Fitting a nanobody to a MarR family regulator

A helical surface that mixes amides with hydrophobic side chains poses a problem of balance: a binder must cover the greasy parts without leaving buried polar groups short of hydrogen bonds. The target here is a MarR family winged helix-turn-helix transcriptional regulator from Lactobacillaceae, and the binder is a nanobody. The structures and binding changes described are predictions, not measurements.

Target sequence: MDEILLSLNDVSKKHQLRILHNTKANGLTIAEWNLLNQIINGNNTQDKISMQTGLDISTLSRQLKRLVEKSMIIKKAIGHDKRQLVYTATNKGQQSFENIELLNKDLDGKIFNQWSDEEKQVIQKLILRLNNSLSQI

Starting nanobody: QVQLVESGGGLVQAGGTLKLSCAASGSISLGKTMAWYRQAPGKQRELVASISSSGKTEYADSVKGRFTISKDNAENTLYLRMNSLKPEDTAVYYCKAMHQYGELWKDYWGQGTQVTVSS

A model of the two together, with the target as the first chain:
Amino acid sequence: MDEILLSLNDVSKKHQLRILHNTKANGLTIAEWNLLNQIINGNNTQDKISMQTGLDISTLSRQLKRLVEKSMIIKKAIGHDKRQLVYTATNKGQQSFENIELLNKDLDGKIFNQWSDEEKQVIQKLILRLNNSLSQI
Amino acid sequence: QVQLVESGGGLVQAGGTLKLSCAASGSISLGKTMAWYRQAPGKQRELVASISSSGKTEYADSVKGRFTISKDNAENTLYLRMNSLKPEDTAVYYCKAMHQYGELWKDYWGQGTQVTVSS
């Protein structure tokens, strides 16, 4: 296997561990963080979240239950017959989400602190070229 | 870097039609899921319509039968055709692209375009 591809794999794993550290420091898995983001941005029912993410209802139900148990979201029955469940972020959930966003933004800044804009543009172009080469197989 | 720019908003009378456009630019194609959201004053942003990479469409109940989402992959553009507009459709409309990088999801949002429906 080409050393470029091996190095890409290692860099990707290191970055993902840093993201995981930031989400865990705020009581969330990456999957839970993704769902909390959906709810904060207006996808407040299982159907809306499933439509956006492609996750099946059984997976969503399990993950939403965990978010409720962690007090990150609340659920309310609405509609005339109370058959529709709506999810809303709690203050804790909103704050946890914002903290993770700040930590990840700070991480990005630290990673690229000594990079020029030109260097960032070059690596972006090369990564896209690599992705295209992989997709043409 | 992905950038999304909405256009086509404006003032229209109830019963009218508007077509919104969202041009995607940058080094990455349209995302895994493209969507239109709207936010009325004092309300939370809500999903209006979405379209998957395979072309599967979904709509909020409040707009079914009136709105049509579509995309043009060659022009890297997302559309929302809005027919039979009502005053309650008045909102800022946002284009969203969701990209998936392994376990990491990244949402890209446009700046929004105002739609005002007068009675």

Numbering runs sequentially along each chain rather than by an antibody scheme. Each round mutates the parent, the best nanobody so far.

The first round changes two CDR3 residues: Leu104 to Ile and Asp107 to Gly. The leucine rests against the target's Ile30, and the aspartate hydrogen-bonds to its Asn37. If we introduce both, what we expect to see is looser binding. Ile104 meets the target's Trp33 instead, and Gly107 has no lasting partner. The missing hydrogen bond is a plausible cost, though either mutation could be responsible.

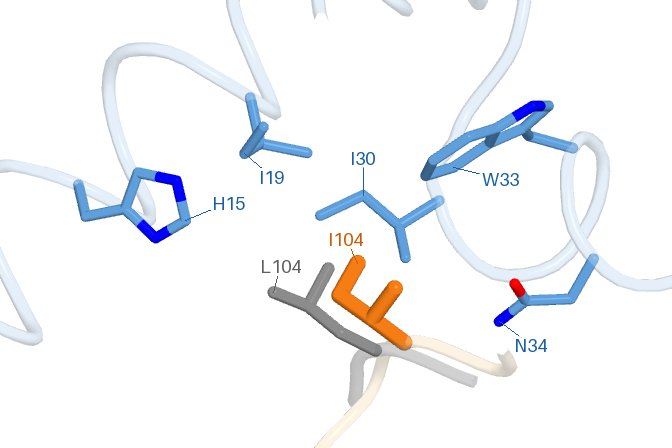
Leu104 to Ile near the target's Ile30 and Trp33, with the old side chain gray, the new one orange and target residues blue. In every panel, a dashed line is a polar contact in that particular model; only those that persist from model to model count as bonds in the text.

Next come Ser50 to Asp and Tyr59 to Leu in CDR2. The serine grazes the target's Met51 and Gln52, while the tyrosine has no steady contact. Put simply, the modelled binder sticks about as well as before. Asp50 lies against Met51 and hydrogen-bonds to Gln52, perhaps only repaying the water its charge gives up. Leu59 stays clear, and the parent is kept.

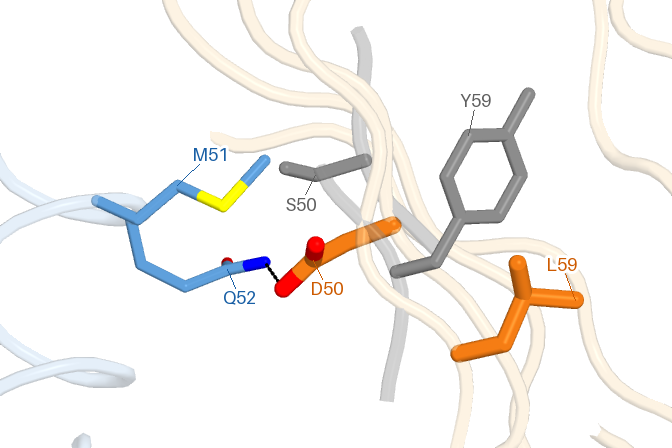
Ser50 to Asp and Tyr59 to Leu, with the target's Met51 and Gln52.

Tyr59 to Arg is then paired with Trp105 to Asp, replacing a CDR3 ring that covers the target's Asn34, Thr53 and Leu55. The pair likely disfavors complex formation strongly. No reliable binding arrangement emerges, so contacts offer no explanation, but a small carboxylate seems a poor substitute for a broad ring.

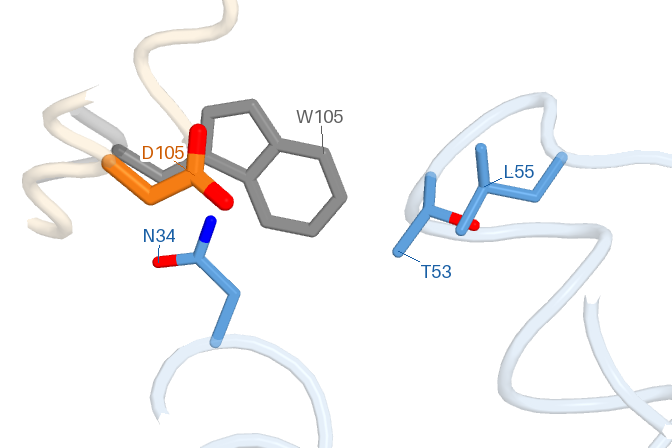
Trp105 to Asp, laid onto the parent's pose, with the target's Asn34, Thr53 and Leu55.

In CDR1, Ser27 to Arg accompanies Thr33 to Asp. The serine brushes the target's Gln124 and Leu128; the threonine sits against its Gln52 and hydrogen-bonds to that residue's backbone. Following these mutations, the binder is predicted to bind far less tightly. Its placement is again uncertain, though a charge may suit the close fit at Gln52 badly.

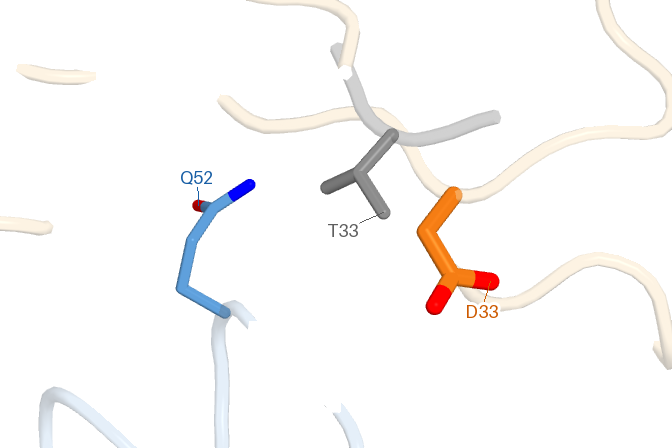
Thr33 to Asp beside the target's Gln52.

The next round combines Gly31 to Phe, at a CDR1 position without steady contact, and Trp105 to Gln, at the ring over the target's Asn34, Thr53 and Leu55. With these, we expect looser binding. Phe31 finds no partner, and Gln105 holds only Asn34. The nanobody shifts and its Thr33 leaves the target's Gln52, suggesting that the ring helps seat it.

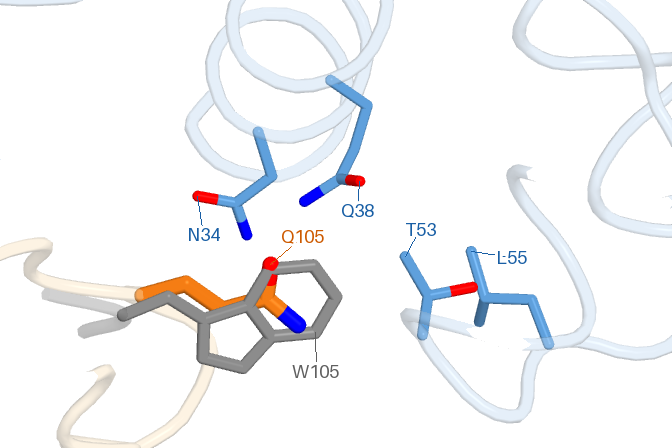
Trp105 to Gln with the target's Asn34, Gln38, Thr53 and Leu55.

Lys106 to Phe alters a CDR3 residue with no steady hold on the target. Put simply, it makes the modelled binder stick less tightly. Phe106 reaches the target's Ile19 and the binder's Tyr101 engages Ser12 and His15, but binder Thr33 and Leu47 lose their grip on Gln52 and Lys48. In this parent, the gain at one end apparently costs more at the other.

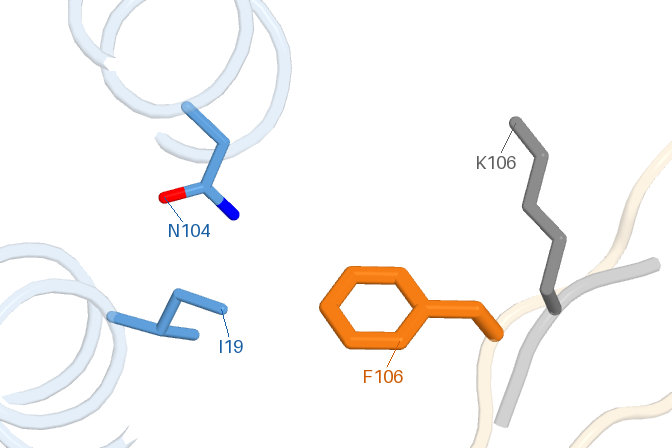
Lys106 to Phe with the target's Ile19 and Asn104.

Glu58 to Gly and Leu104 to Tyr replace side chains resting on the target's Met51 and Ile30, respectively. Together they likely favor complex formation, and the variant becomes the parent. Gly58 hardly reaches Met51. Tyr104 spreads across the target's Ile19, Ile30 and Trp33 and hydrogen-bonds to Thr23 and the backbone of Ile19 and Leu20. A ring with a polar tip seems suited to this hydrophobic patch with its polar rim, although removing Glu58 may also contribute.

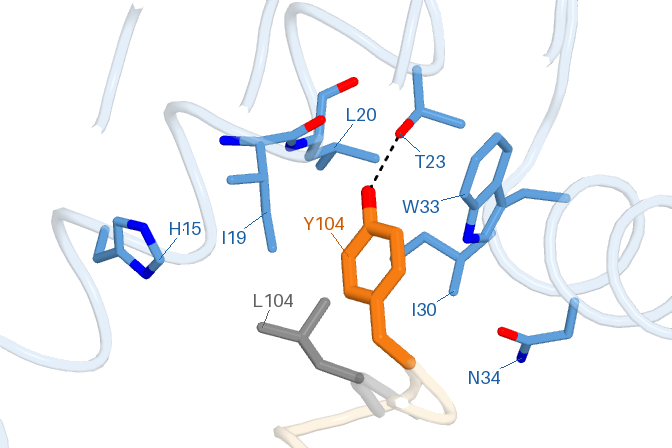
Leu104 to Tyr among the target's Ile19, Leu20, Thr23, Ile30 and Trp33.

Trp105 to Phe comes alone. The tryptophan still covers the target's Asn34, Thr53 and Leu55, with a backbone hydrogen bond to Asn34. Following this mutation, the binder is expected to bind more tightly, and it is carried forward. Phe105 keeps Asn34 and Thr53 but gives up Leu55. Contacts do not explain the gain; the smaller ring may simply fit more easily.

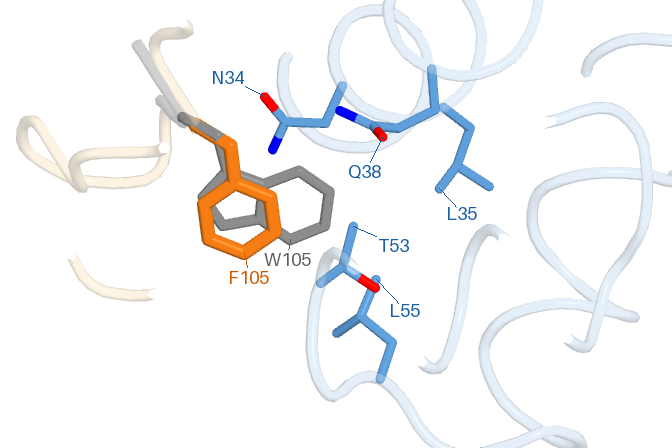
Trp105 to Phe with the target's Asn34, Thr53 and Leu55.

Met98 to Ile and Phe105 to Gln change CDR3 residues that both touch the target's Thr53, the methionine also meeting Gln52 and the ring Asn34. If we introduce them, the prediction is looser binding. Ile98 retains only Gln52. Gln105 keeps Asn34 and hydrogen-bonds to the Thr53 backbone, while binder Tyr104 loses its bonds to the target's backbone. The new polar contact apparently cannot replace the packing around Thr53.

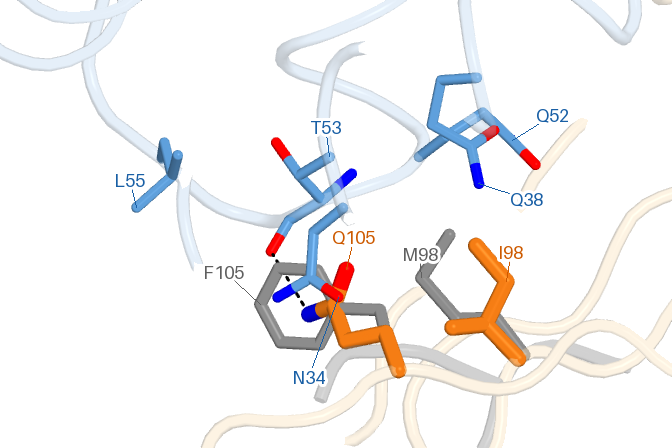
Phe105 to Gln and Met98 to Ile near the target's Asn34, Gln52 and Thr53.

Ala35 to Tyr, Ser50 to Ile and Tyr59 to Val arrive together. The serine now lies against the target's Met51, while the alanine skims Gln52 and the tyrosine Met51. Put simply, the binder is predicted to stick far less tightly. No dependable pose results, leaving crowding by the larger residues at 35 and 50 only a guess.

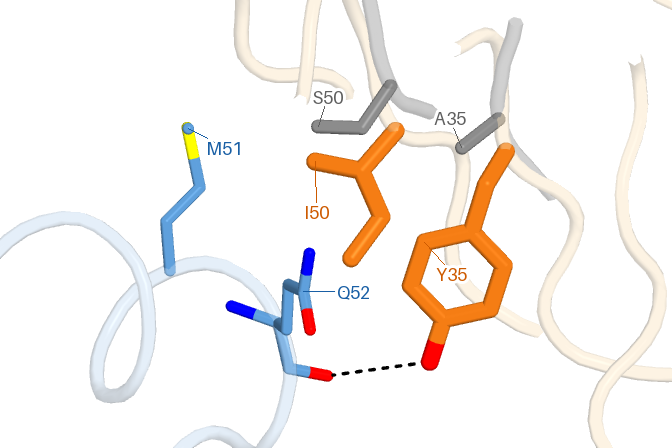
Ser50 to Ile and Ala35 to Tyr beside the target's Met51 and Gln52.

Thr33 to Tyr and Phe105 to Leu replace the threonine bonded to the target's Gln52 backbone and the ring on its Asn34 and Thr53. They likely disfavor complex formation strongly. Tyr33 touches Gln52 without the hydrogen bond, and Leu105 keeps Asn34 but misses Thr53. Either loss could matter.

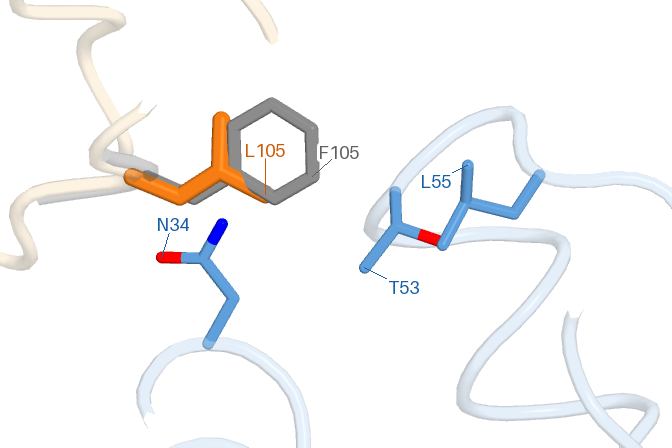
Phe105 to Leu with the target's Asn34, Thr53 and Leu55.

Asp107 to Trp exchanges the carboxylate bonded to the target's Asn37 for an indole. Following this single mutation, computed binding is far weaker. Trp107 only brushes the target's Asn37, Gln38 and Asn43, and the nanobody shifts, losing contacts at Met51 and Gln52. This cluster of amides seems to need a compact hydrogen-bond acceptor.

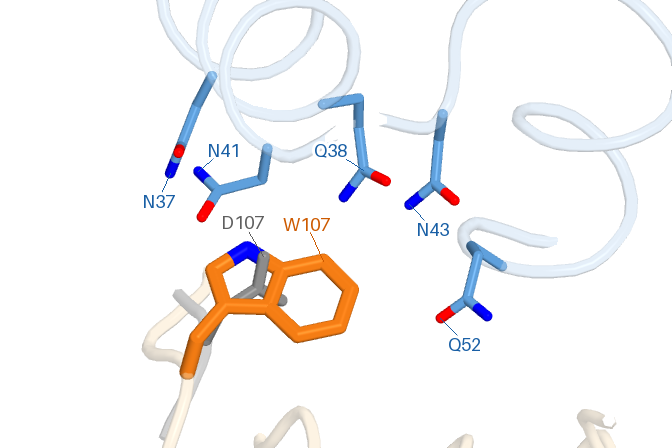
Asp107 to Trp among the target's Asn37, Gln38, Asn41 and Asn43.

The next round makes Gly58 to Asn, Glu103 to Tyr and Phe105 to Asp. The glycine grazes the target's Met51, the glutamate meets Ile30 and bonds through its backbone to Asn34, and the ring covers Asn34 and Thr53. What we expect to see is much looser binding. Asn58 skims the target's Lys48, Tyr103 moves to Gln16, and Asp105 touches only Asn34. Both backbone bonds to Asn34 disappear, which probably unseats CDR3.

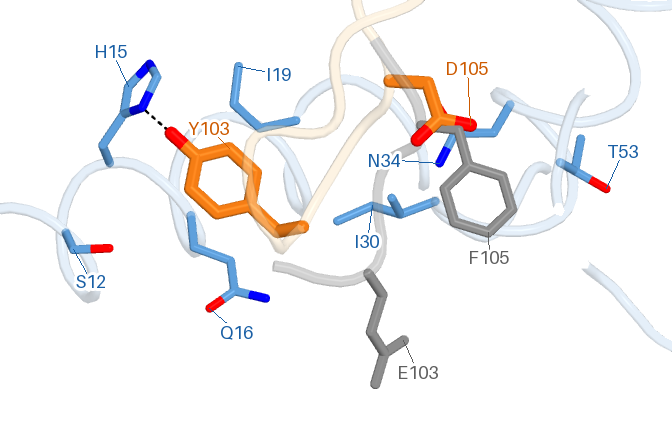
Glu103 to Tyr and Phe105 to Asp near the target's Gln16, Ile30, Asn34 and Thr53.

Gly31 to Phe, His99 to Trp and Lys106 to Phe all alter residues without steady target contacts. Put simply, they make the modelled binder stick more tightly, and all are kept. Only Phe106 engages directly, against the target's Ile19 and Trp33, while binder Lys32 gains Thr53. Phe106 was unfavorable alone in the starting design, so any benefit probably depends on Tyr104, Phe105 or the other changes made since.

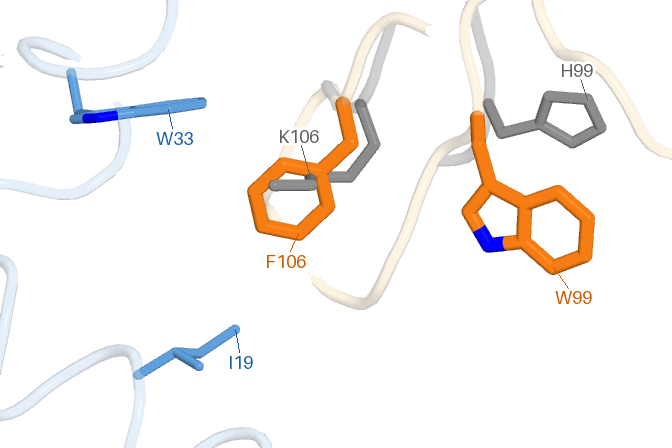
Lys106 to Phe and His99 to Trp, with the target's Ile19 and Trp33.

Tyr59 to Phe and Lys96 to Asn change a ring that grazes the target's Met51 and a lysine hydrogen-bonded to its Gln52. The pair likely favors complex formation and yields a new parent. Phe59 remains marginal and Asn96 has no steady partner, but binder Ser50 now bonds to Gln52, and framework Arg45 to the target's Asn41 backbone. The benefit appears indirect, perhaps from closer seating without the long lysine.

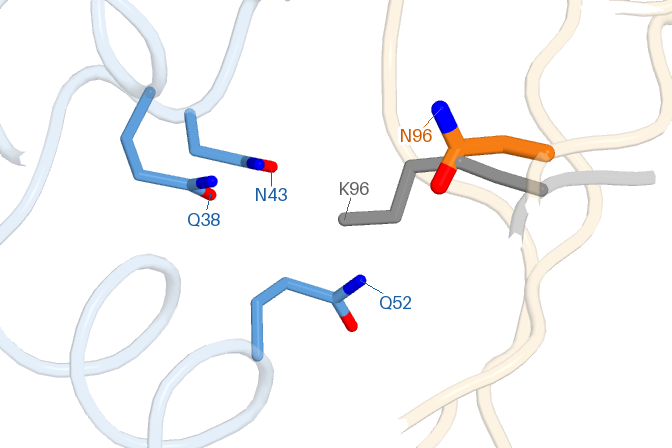
Lys96 to Asn near the target's Gln38, Asn43 and Gln52.

Tyr101 to Phe, Tyr104 to Leu and Asp107 to Asn follow. Tyr101 lies along the target's His15, Gln16 and Ile19, bonding to His15; Tyr104 covers the Ile30 patch, bonding to Ile19 and Thr23; Asp107 bonds to Asn37 and Asn41. Following these mutations, the binder is expected to bind far less tightly. All those hydrogen bonds vanish, although Phe101 and Leu104 still touch the target. Packing alone seems insufficient.

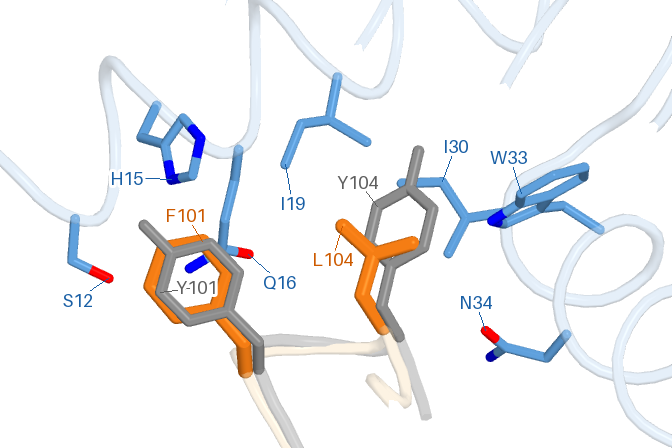
Tyr104 to Leu and Tyr101 to Phe with the target's His15, Ile19, Ile30 and Trp33.

Phe105 to Val and Asp107 to Glu replace the ring, now spanning the target's Asn34, Thr53 and Leu55, and the partner of its Asn37 and Asn41. If we introduce both, we expect much looser binding. Val105 reaches only Asn34, and Glu107 bonds to the target's Gln38 instead. The valine may be too short and the glutamate too long.

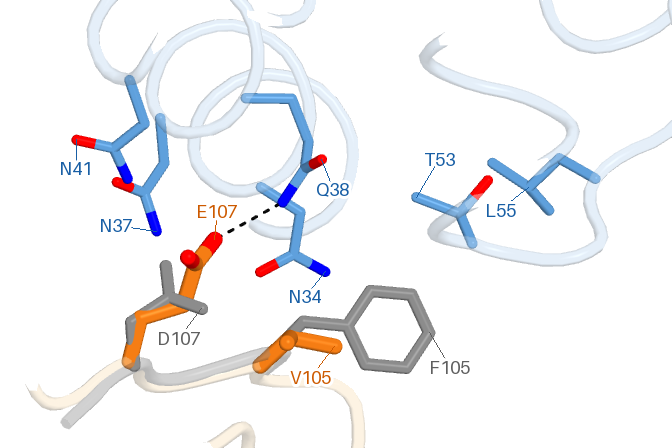
Phe105 to Val and Asp107 to Glu with the target's Asn34, Asn37, Gln38, Asn41 and Thr53.

Gly58 to Thr, where the glycine skims the target's Met51, is paired with Asp107 to Asn, at the residue bonded to its Asn37 and Asn41. Put simply, the modelled binder sticks less tightly. Both new side chains make only glancing contact, and binder Lys32 and Thr33 release Thr53 and Gln52. An amide is a weaker acceptor than a carboxylate, which may explain the lost bonds at 107, though Thr58 could share the cost.

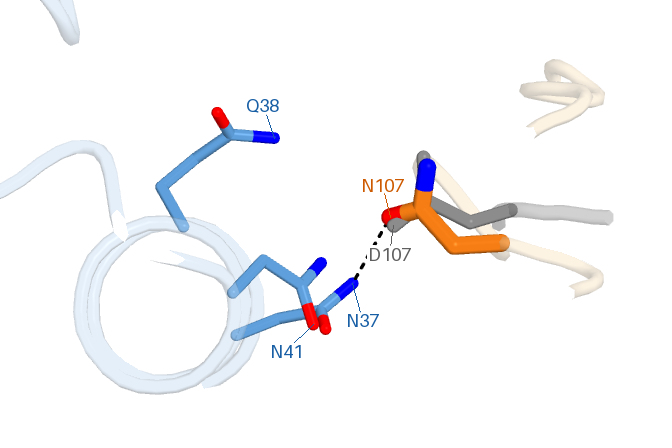
Asp107 to Asn with the target's Asn37, Gln38 and Asn41.

The best design overall carries Gly31 to Phe, Glu58 to Gly, Tyr59 to Phe, Lys96 to Asn, His99 to Trp, Leu104 to Tyr, Trp105 to Phe and Lys106 to Phe. It is predicted to bind far better than the starting nanobody, with a confidently modelled interface.

Final nanobody: QVQLVESGGGLVQAGGTLKLSCAASGSISLFKTMAWYRQAPGKQRELVASISSSGKTGFADSVKGRFTISKDNAENTLYLRMNSLKPEDTAVYYCNAMWQYGEYFFDYWGQGTQVTVSS

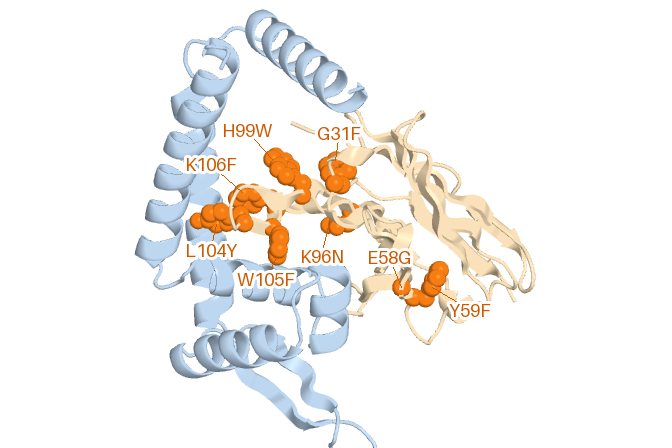
The final complex, with the target pale blue, the binder pale orange and side chains that differ from the start as orange spheres.

For this target, the predictions favor an aromatic CDR3 held in place by hydrogen bonds. Binder position 104 suits a tyrosine that covers the target's Ile19, Ile30 and Trp33 and bonds to Thr23. Tyr101 similarly pairs with the target's His15, and Phe106 can extend the cover, depending on context. Position 105 favors phenylalanine over the target's Asn34 and Thr53, with the backbone at 103 and 105 bonded to Asn34. Position 107 favors aspartate against the target's Asn37 and Asn41. Binder Thr33, Ser50 and Met98 gather around the target's Gln52, while framework Tyr37, Arg45 and Trp109 hold its Asn41 and Asn43.

The predictions argue against bulk at binder position 107 and, less directly because these mutations come in combinations, against any other replacement of Asp107, a nonaromatic residue at 105, charge or bulk at 33, and loss of the tyrosines at 101 and 104.